How do you get an antibody to grip a surface where small residues and a few hydrophobic side chains are interspersed with charged and polar groups? The binder has to cover the nonpolar parts without stranding a charge away from water. That is the problem at this site, formed from helices, a strand and nearby loops of an archaeal CRM domain-containing protein.

Target sequence, possibly one domain of the protein: MYHMWKNFQDKPEGFNMKSIPSRILKLSADPSMRPTVRVGKSGSTEAIIAELKDQLENRELVKVKANRGIVGNSSERGGLFTSLAIQTGSRLVFQRGNVAVFWSGK

Starting antibody Fv: VH: QVQLQESGPGLVKPSQTLSLTCSFSGFSLSTRGYAVGWIRQPSGKGLEWLAHITRSDMKQYNPSLKSRLTISKDTSKNQVSLKITSVTAADTAVYFCARLNLKKVGFDSWGQGTLVTVSS VL: DIQMTQSTSSLSASVGDRVTITCRASQSIEYILNWYQQKPGKAVKLLIYWASKLHSGVPSRFSGSGSGTDYTLTISSLQQEDFATYFCQQVTDAPLTFGQGTKLEIK

Here is the predicted structure of the unmutated complex.
């Protein structure tokens, strides 16, 4: 992790500044990936955070789905998913509608 | 009412370790909803996020400081600490601690800041 | 790293003016953008989160808008207490980067 972030600062202008490999971006956008964590009315509960953390220890990517009607708009959904990334120490690498994909960074 | 207060050394010599403590009240890291982070501002310059820590001890650091950062918490004392090793003049800044609201995803309460000068 | 650019470093205006401050991200940040107000000797205040949501206690003359890479903070009728420096911040991905600030001064 430290080496990847340091190398960002040294890269020439015009190079992709993201530390996310193109392979990860491609896999995260694959619609055949099934969500394995679902977020209900209670949002980012301790149980949801612990489940996502546990799956990310065993998987490179985890897809999360927020149940329809639980959050009001796209900003609230983005806030929910961004908060999950912060609380799990993972990276949000894909988000569309009610689904998001998290990368362990390993 | 939420309050955060930074305490630090004021003056630090180059190559030494800078230690900062944030003492806060009006919320706790024993319950969910918040994290605590550190942001700095060199004189006449912008704000630079340094690190934050959650109640479950999940930590993130700004990579521009090349692993010189260590953040820790003492939940029972309502304190969060930051250490910066091997300081140089580039580390001279006002240092803020701030509460990160994990629902809004924003720093919704800030301390007044403490000036740290790195001088030989 | 996601870089945030506030192209205007200083802006002069009079009380009562409508003021717009802009912020551009180096890549799409999906509305996860904050606006802050800083006055000398005072604690920084959160104004806007999620690009357009007003933080509690913030006067309704403040508003935010934008999407993708381009975001704005608007003060509909400038008051004397609004002279300050304004920062945008993205929180989509670490490092959580700020714009360099726009100082709003009395004309």
């Amino acid at each position: 992790m430290y080496h990847m972030w340091k190398n960002f600062q040294d890269k020439p202008e015009g190079f992709n500044m993201k530390s996310i490999p193109s392979r990860i971006l491609k896999l995260s956008a694959d619609p055949s990936m099934r969500p394995t964590v679902r977020v209900g009315k209670s949002g980012s509960t301790e149980a949801i955070i612990a489940e996502l953390k546990d799956q990310l220890e065993n998987r490179e990517l985890v897809k999360v789905k927020a149940n329809r009607g639980i959050v009001g708009n796209s900003s609230e959904r983005g806030g929910l998913f961004t908060s999950l990334a912060i609380q799990t120490g993972s990276r949000l690498v894909f988000q569309r509608g009610n689904v998001a994909v998290f990368w362990s960074g390993k | 009412q939420v309050q955060l207060q930074e305490s630090g050394p004021g003056l630090v010599k180059p190559s030494q370790t800078l230690s900062l403590t944030c003492s806060f009240s009006g919320f706790s890291l024993s319950t969910r909803g918040y994290a605590v982070g550190w942001i700095r501002q060199p004189s006449g310059k912008g704000l630079e996020w340094l690190a934050h820590i959650t109640r479950s001890d999940m930590k993130q650091y700004n990579p521009s400081l090349k692993s010189r950062l260590t953040i820790s918490k003492d939940t029972s004392k309502n304190q969060v600490s930051l250490k910066i090793t091997s300081v140089t003049a580039a580390d001279t800044a006002v240092y803020f601690c701030a509460r990160l609201n994990l629902k809004k995803v924003g720093f919704d309460s800030w301390g007044q800041g403490t000036l740290v000068t790195v001088s030989s | 790293d996601i870089q945030m650019t506030q192209s205007t470093s200083s802006l002069s205006a009079s009380v009562g003016d409508r003021v717009t401050i802009t912020c551009r991200a180096s890549q799409s940040i999906e509305y996860i953008l904050n606006w802050y107000q800083q006055k000398p000797g005072k604690a920084v205040k959160l104004l806007i989160y999620w690009a357009s949501k007003l933080h509690s206690g913030v006067p309704s003359r403040f508003s935010g808008s934008g999407s993708g890479t381009d975001y704005t903070l608007t003060i509909s009728s400038l008051q004397q207490e609004d002279f300050a420096t304004y920062f945008c911040q993205q929180v989509t991905d670490a490092p959580l980067t700020f714009g360099q600030g726009t100082k709003l001064e009395i004309k």

Numbering is sequential along each chain, without an antibody numbering scheme. Binder residues are marked heavy or light, and all others are the target's. All structures and binding outcomes here are computational estimates, and none has been measured. Each round modifies the parent sequence, meaning the best design up to that point.

Round 1 makes the swap light E30->F in CDR-L1, where the glutamate has no consistent contact with the target. This is predicted to boost binding, and it enters the parent sequence. Light F30 lies against L92, F94 and Q95, and as the pose adjusts, heavy R32 reaches E46 and heavy V105 reaches T82. The ring probably buries a hydrophobic patch that a carboxylate is poorly suited to cover.

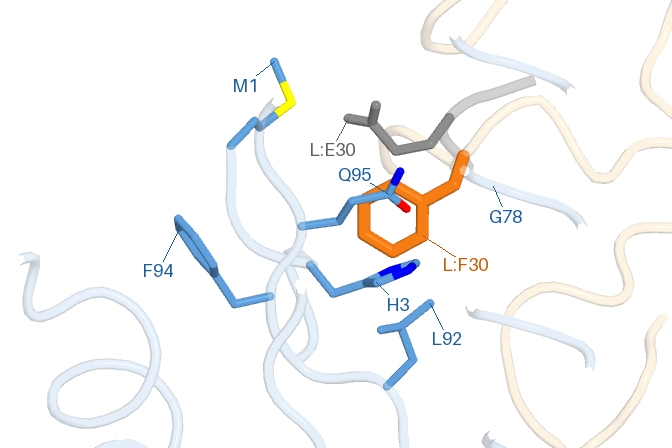
Light E30->F, with the old side chain in gray, the new one in orange and target residues including L92, F94 and Q95 in blue. Only one of the repeated predictions is pictured each time, with dashes for its possible hydrogen bonds; the description keeps to bonds found in a majority of the models.

Round 2 combines light F30->I with light D93->S and light A94->Y in CDR-L3. Beforehand, the phenylalanine covers L92, F94 and Q95, the aspartate forms a salt bridge with R91, and the alanine touches M17. Predicted affinity decreases sharply, so none is kept. Light I30 only grazes Q95, light S93 has no lasting partner, and light Y94 just brushes I86 and R91. In the shifted pose, light Y31 also leaves S75 and light I32 leaves T82. Losing both ring packing and a charge pair could explain the drop, but this round cannot apportion blame.

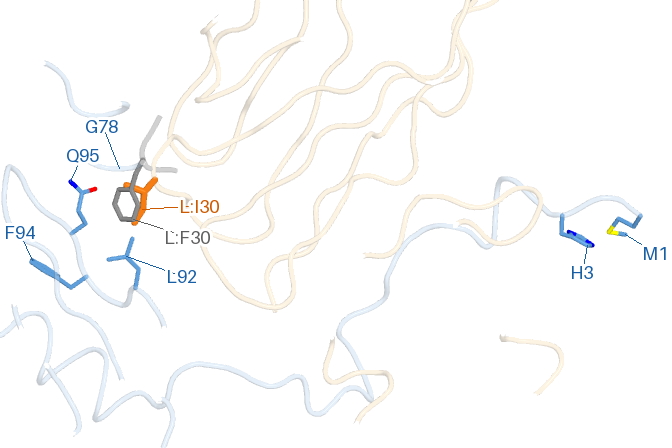
Light F30->I, shown with target L92, F94 and Q95.

Round 3 tests light A94->Y alone, replacing the methyl group that rests on M17. The modelled interface deteriorates badly, and the alanine stays. No reliable binding pose emerges, so crowding by the much larger ring is only a guess. This swap is damaging enough by itself, though that does not clear the other two from round 2.

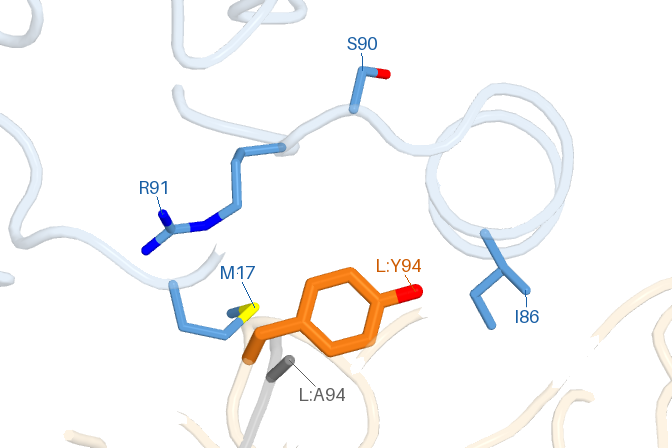
Light A94->Y superimposed on the parent's pose, near target M17, I86 and R91.

In round 4, light W50->Y changes the CDR-L2 ring that lies over S75, E76 and G79. Predicted affinity is essentially unchanged, and the tryptophan is retained. Tyrosine covers the same residues, while a shift in pose pairs light K53 with E76 and takes heavy V105 off T82. Either aromatic face seems adequate for this stretch of helix.

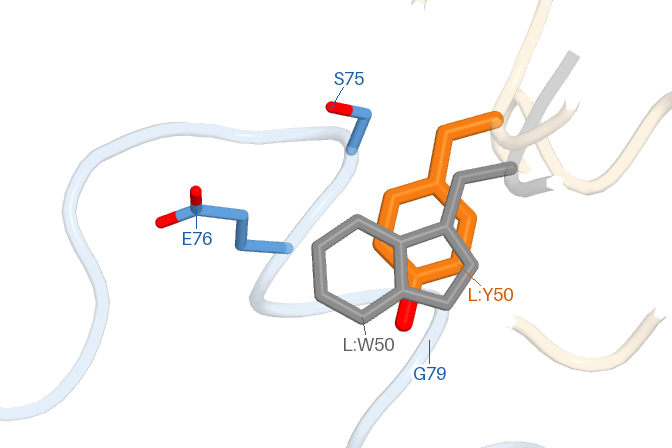
Light W50->Y beside target S75, E76 and G79.

Round 5 tries light D93->L, replacing the aspartate that touches R91 and pairs with its charge. The swap is computed to be highly unfavorable and is dropped. The variant has no dependable pose. Leucine is roughly similar in shape but uncharged, which suggests that the arginine needs its carboxylate partner.

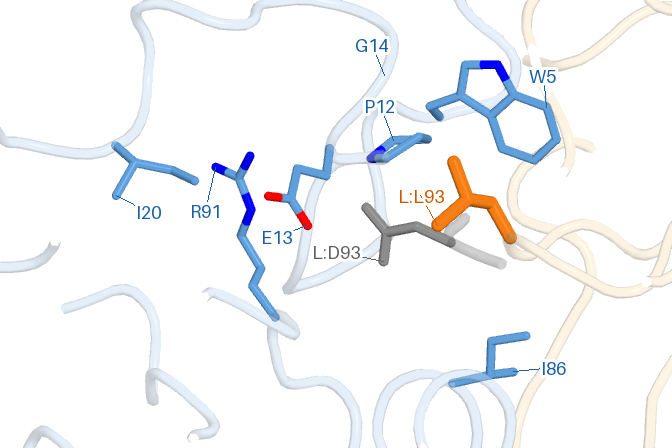
Light D93->L, with target residues including I20, I86 and R91.

Round 6 moves to CDR-H2 with heavy H52->Y, where the histidine makes only glancing contact with I86. The computed effect is neutral, so the parent sequence stands. Tyrosine sits more fully against I86 in an adjusted pose, and the contacts do not explain why that brings no gain.

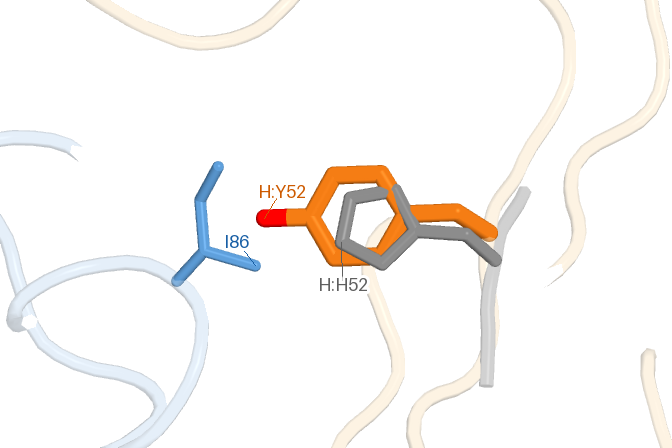
Heavy H52->Y next to target I86.

Round 7 introduces light Q27->Y at a CDR-L1 position with no regular target partner. Binding is expected to stay about level, and the glutamine remains. The tyrosine reaches N16, but the pose moves, separating heavy V105 from T82 and light A94 from M17. The new contact may simply be offset by those losses.

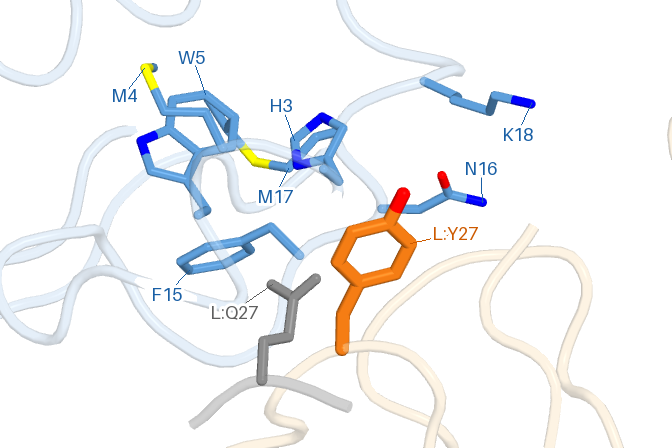
Light Q27->Y, shown with target F15, N16 and M17.

Round 8 brings together heavy L102->K, light I29->V and light F30->Y. Heavy L102, in CDR-H3, contacts I86 and Q87 and makes a backbone hydrogen bond to S83. Light I29 has no persistent contact, and light F30 covers L92, F94 and Q95. The variant is expected to be a much weaker binder and is discarded. There is no trustworthy pose to inspect. Putting a charge by I86 or a hydroxyl by L92 could be costly, as could altered packing within CDR-L1, but these effects cannot be separated.

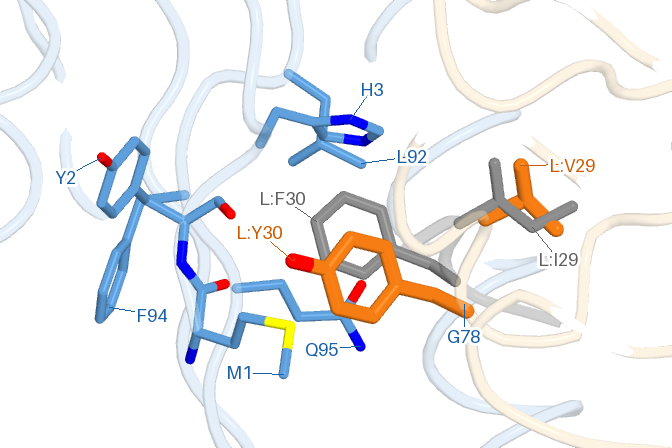
Light F30->Y and light I29->V overlaid on the parent's pose, with target L92, F94 and Q95.

Round 9 returns to the salt bridge partner of R91 with light D93->Y. This is predicted to diminish binding greatly, so the aspartate stays. No convincing pose is found. Taken with the leucine result, it suggests that neither a hydrophobic group nor a hydroxyl-bearing ring can stand in for the negative charge.

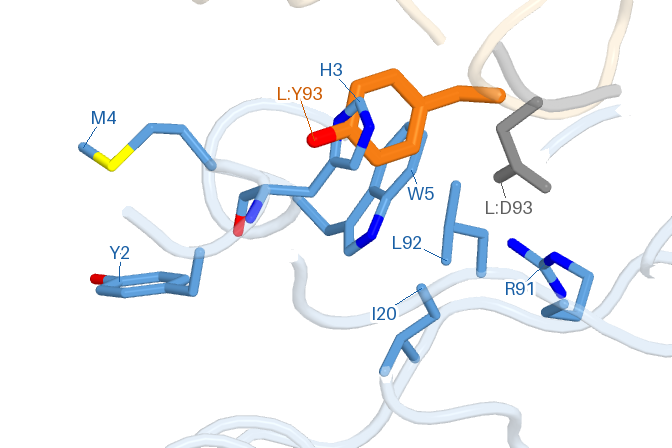
Light D93->Y placed on the parent's pose, near target I20, R91 and L92.

Round 10 makes light I32->L in CDR-L1, where the isoleucine nestles against G78, G79 and T82. Predicted affinity decreases steeply, and the swap is rejected. The binding geometry becomes uncertain. Glycines let a side chain approach the helix backbone closely, so the fit may be tight enough that moving a branch point matters even between isomers.

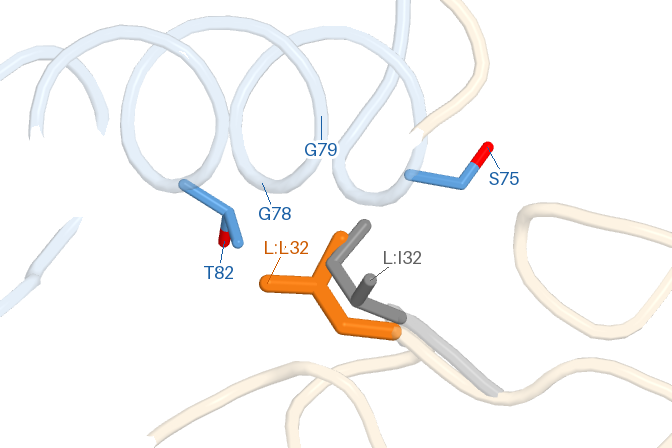
Light I32->L superimposed on the parent's pose, beside target G78, G79 and T82.

In round 11, heavy V105->S alters a CDR-H3 residue resting on G79, T82 and S83. The modelled interface deteriorates severely, and the valine is kept. The variant settles into no clear pose. Being smaller and polar, serine probably cannot supply the nonpolar cover that valine gives this helix face.

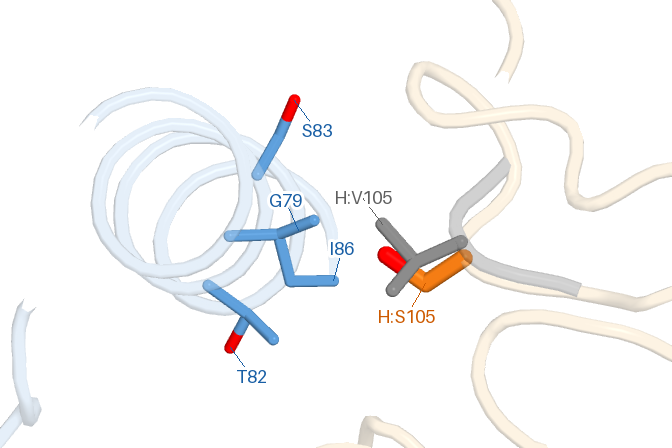
Heavy V105->S overlaid on the parent's pose, with target G79, T82 and S83.

Round 12 tests heavy M58->I in CDR-H2, where the methionine lies along T88 and G89. The swap is computed to be favorable and joins the parent sequence. Isoleucine touches only T88, and heavy V105 loses T82 as the pose shifts, so the contacts do not account for the gain. One possibility is that a stiffer, beta-branched side chain is easier to hold in place than flexible methionine.

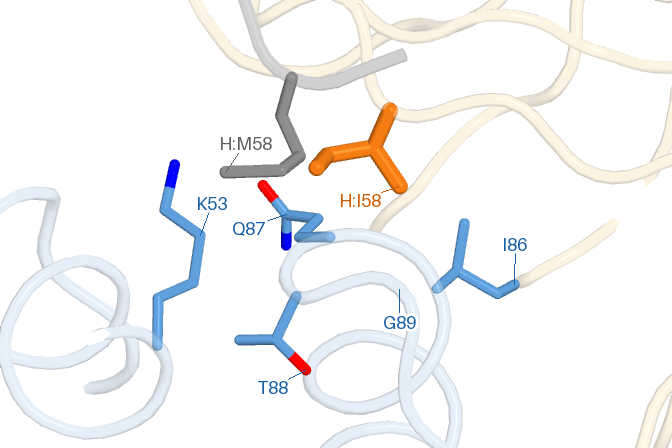
Heavy M58->I near target Q87, T88 and G89.

Round 13 tries light Y31->V, removing a CDR-L1 ring that contacts S74 and S75. Predicted affinity hardly moves, and the swap is not carried forward. Valine still touches S75, while heavy L100 slips off I86 in the new pose. A large aromatic side chain appears dispensable beside these serines.

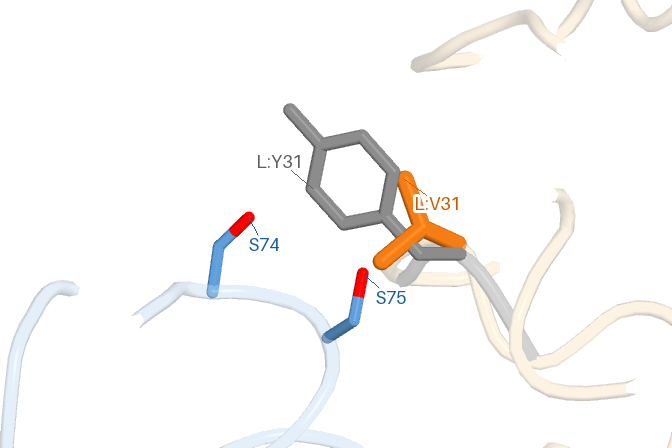
Light Y31->V beside target S74 and S75.

Round 14 repeats light D93->Y, now with heavy I58 present and the parent's aspartate still paired with R91. Once more the result is computed to be strongly unfavorable, and it is set aside. Again there is no credible pose, so the apparent need for the salt bridge survives the heavy chain change.

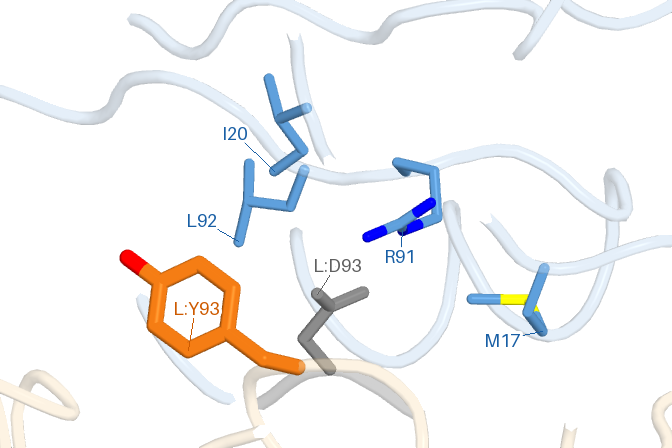
Light D93->Y placed on the parent's pose, with target M17, I20 and R91.

Round 15 combines heavy R55->Y, heavy I58->V and light Y31->N. Going in, heavy R55 in CDR-H2 forms a salt bridge with E46, heavy I58 touches T88, and light Y31 lies against S74 and S75. The modelled interface improves, and all three swaps enter the parent sequence.

Heavy Y55 now rests against E46 and hydrogen bonds to both E46 and Q87. Heavy V58 contacts Q87, and light N31 hydrogen bonds to S74. With the pose shifted, heavy R32 takes over the salt bridge to E46 and hydrogen bonds to the S44 backbone, although heavy V105 loses G79. The gain plausibly comes from adding hydrogen bonds while E46 keeps a positive partner, but no single swap can be credited.

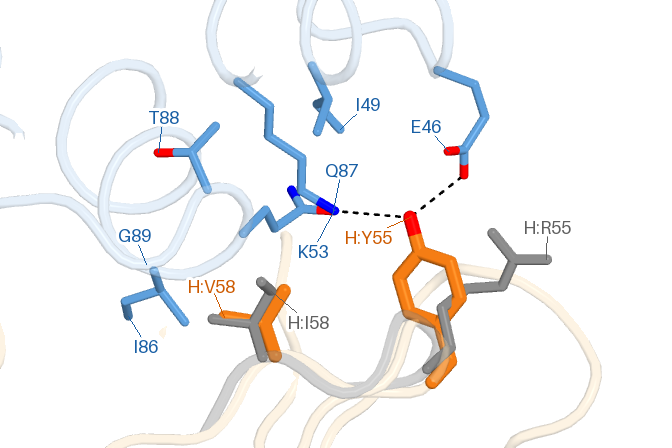
Heavy I58->V and heavy R55->Y, shown with target E46, Q87 and T88.

Round 16 makes heavy V58->L, lengthening the side chain that touches Q87. Predicted affinity decreases, so the valine stays. Leucine reaches both Q87 and T88, but the pose moves, breaking the salt bridge from heavy R32 to E46 and pulling heavy Y55 away from that glutamate. The extra local packing seems to come at the expense of the polar network nearby.

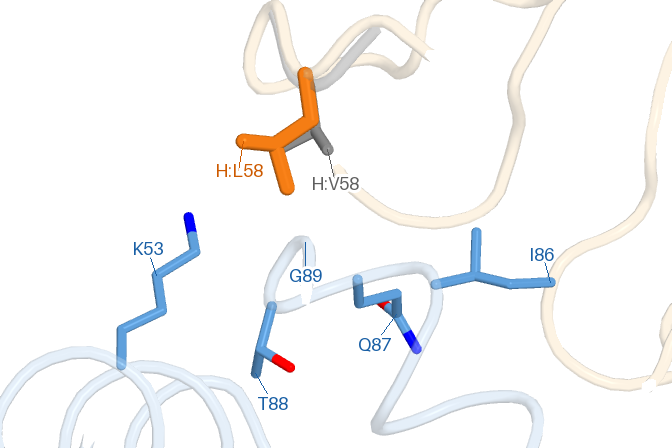
Heavy V58->L, with the parent overlaid on the variant's pose, near target Q87, T88 and G89.

The best design overall is the one from round 15, which is expected to be a much stronger binder than the start. Its net changes are light E30->F, light Y31->N, heavy R55->Y and heavy M58->V.

Its sequence: VH: QVQLQESGPGLVKPSQTLSLTCSFSGFSLSTRGYAVGWIRQPSGKGLEWLAHITYSDVKQYNPSLKSRLTISKDTSKNQVSLKITSVTAADTAVYFCARLNLKKVGFDSWGQGTLVTVSS VL: DIQMTQSTSSLSASVGDRVTITCRASQSIFNILNWYQQKPGKAVKLLIYWASKLHSGVPSRFSGSGSGTDYTLTISSLQQEDFATYFCQQVTDAPLTFGQGTKLEIK

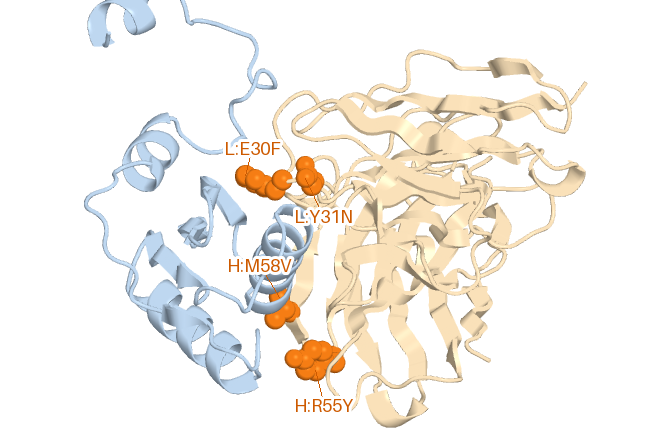
The whole final complex, with the target in pale blue, the binder in pale orange and side chains that differ from the start as orange spheres.

For this target, the predictions favor closely fitted nonpolar cover along the helix from S74 to T88. That means isoleucine at light 32 over G78, G79 and T82, valine at heavy 105 by S83, and tryptophan or tyrosine at light 50, with heavy H52, L100 and L102 around I86 and Q87. Beside the helix, they favor phenylalanine at light 30 against L92 and Q95, and aspartate at light 93 opposite R91. Heavy 58 appears best suited to a beta-branched residue. Heavy R32 and Y55 around E46 and light N31 at S74 provide polar partners, although the evidence supports them only as a group.

The predictions argue against removing the charge at light 93, putting a bulky ring at light 94, making heavy 105 small and polar, or assuming that leucine can replace its beta-branched relatives at light 32 and heavy 58. Light 27, light 31 and heavy 52 look more tolerant, and an added contact seems worth having only if it outweighs whatever the rest of the interface gives up.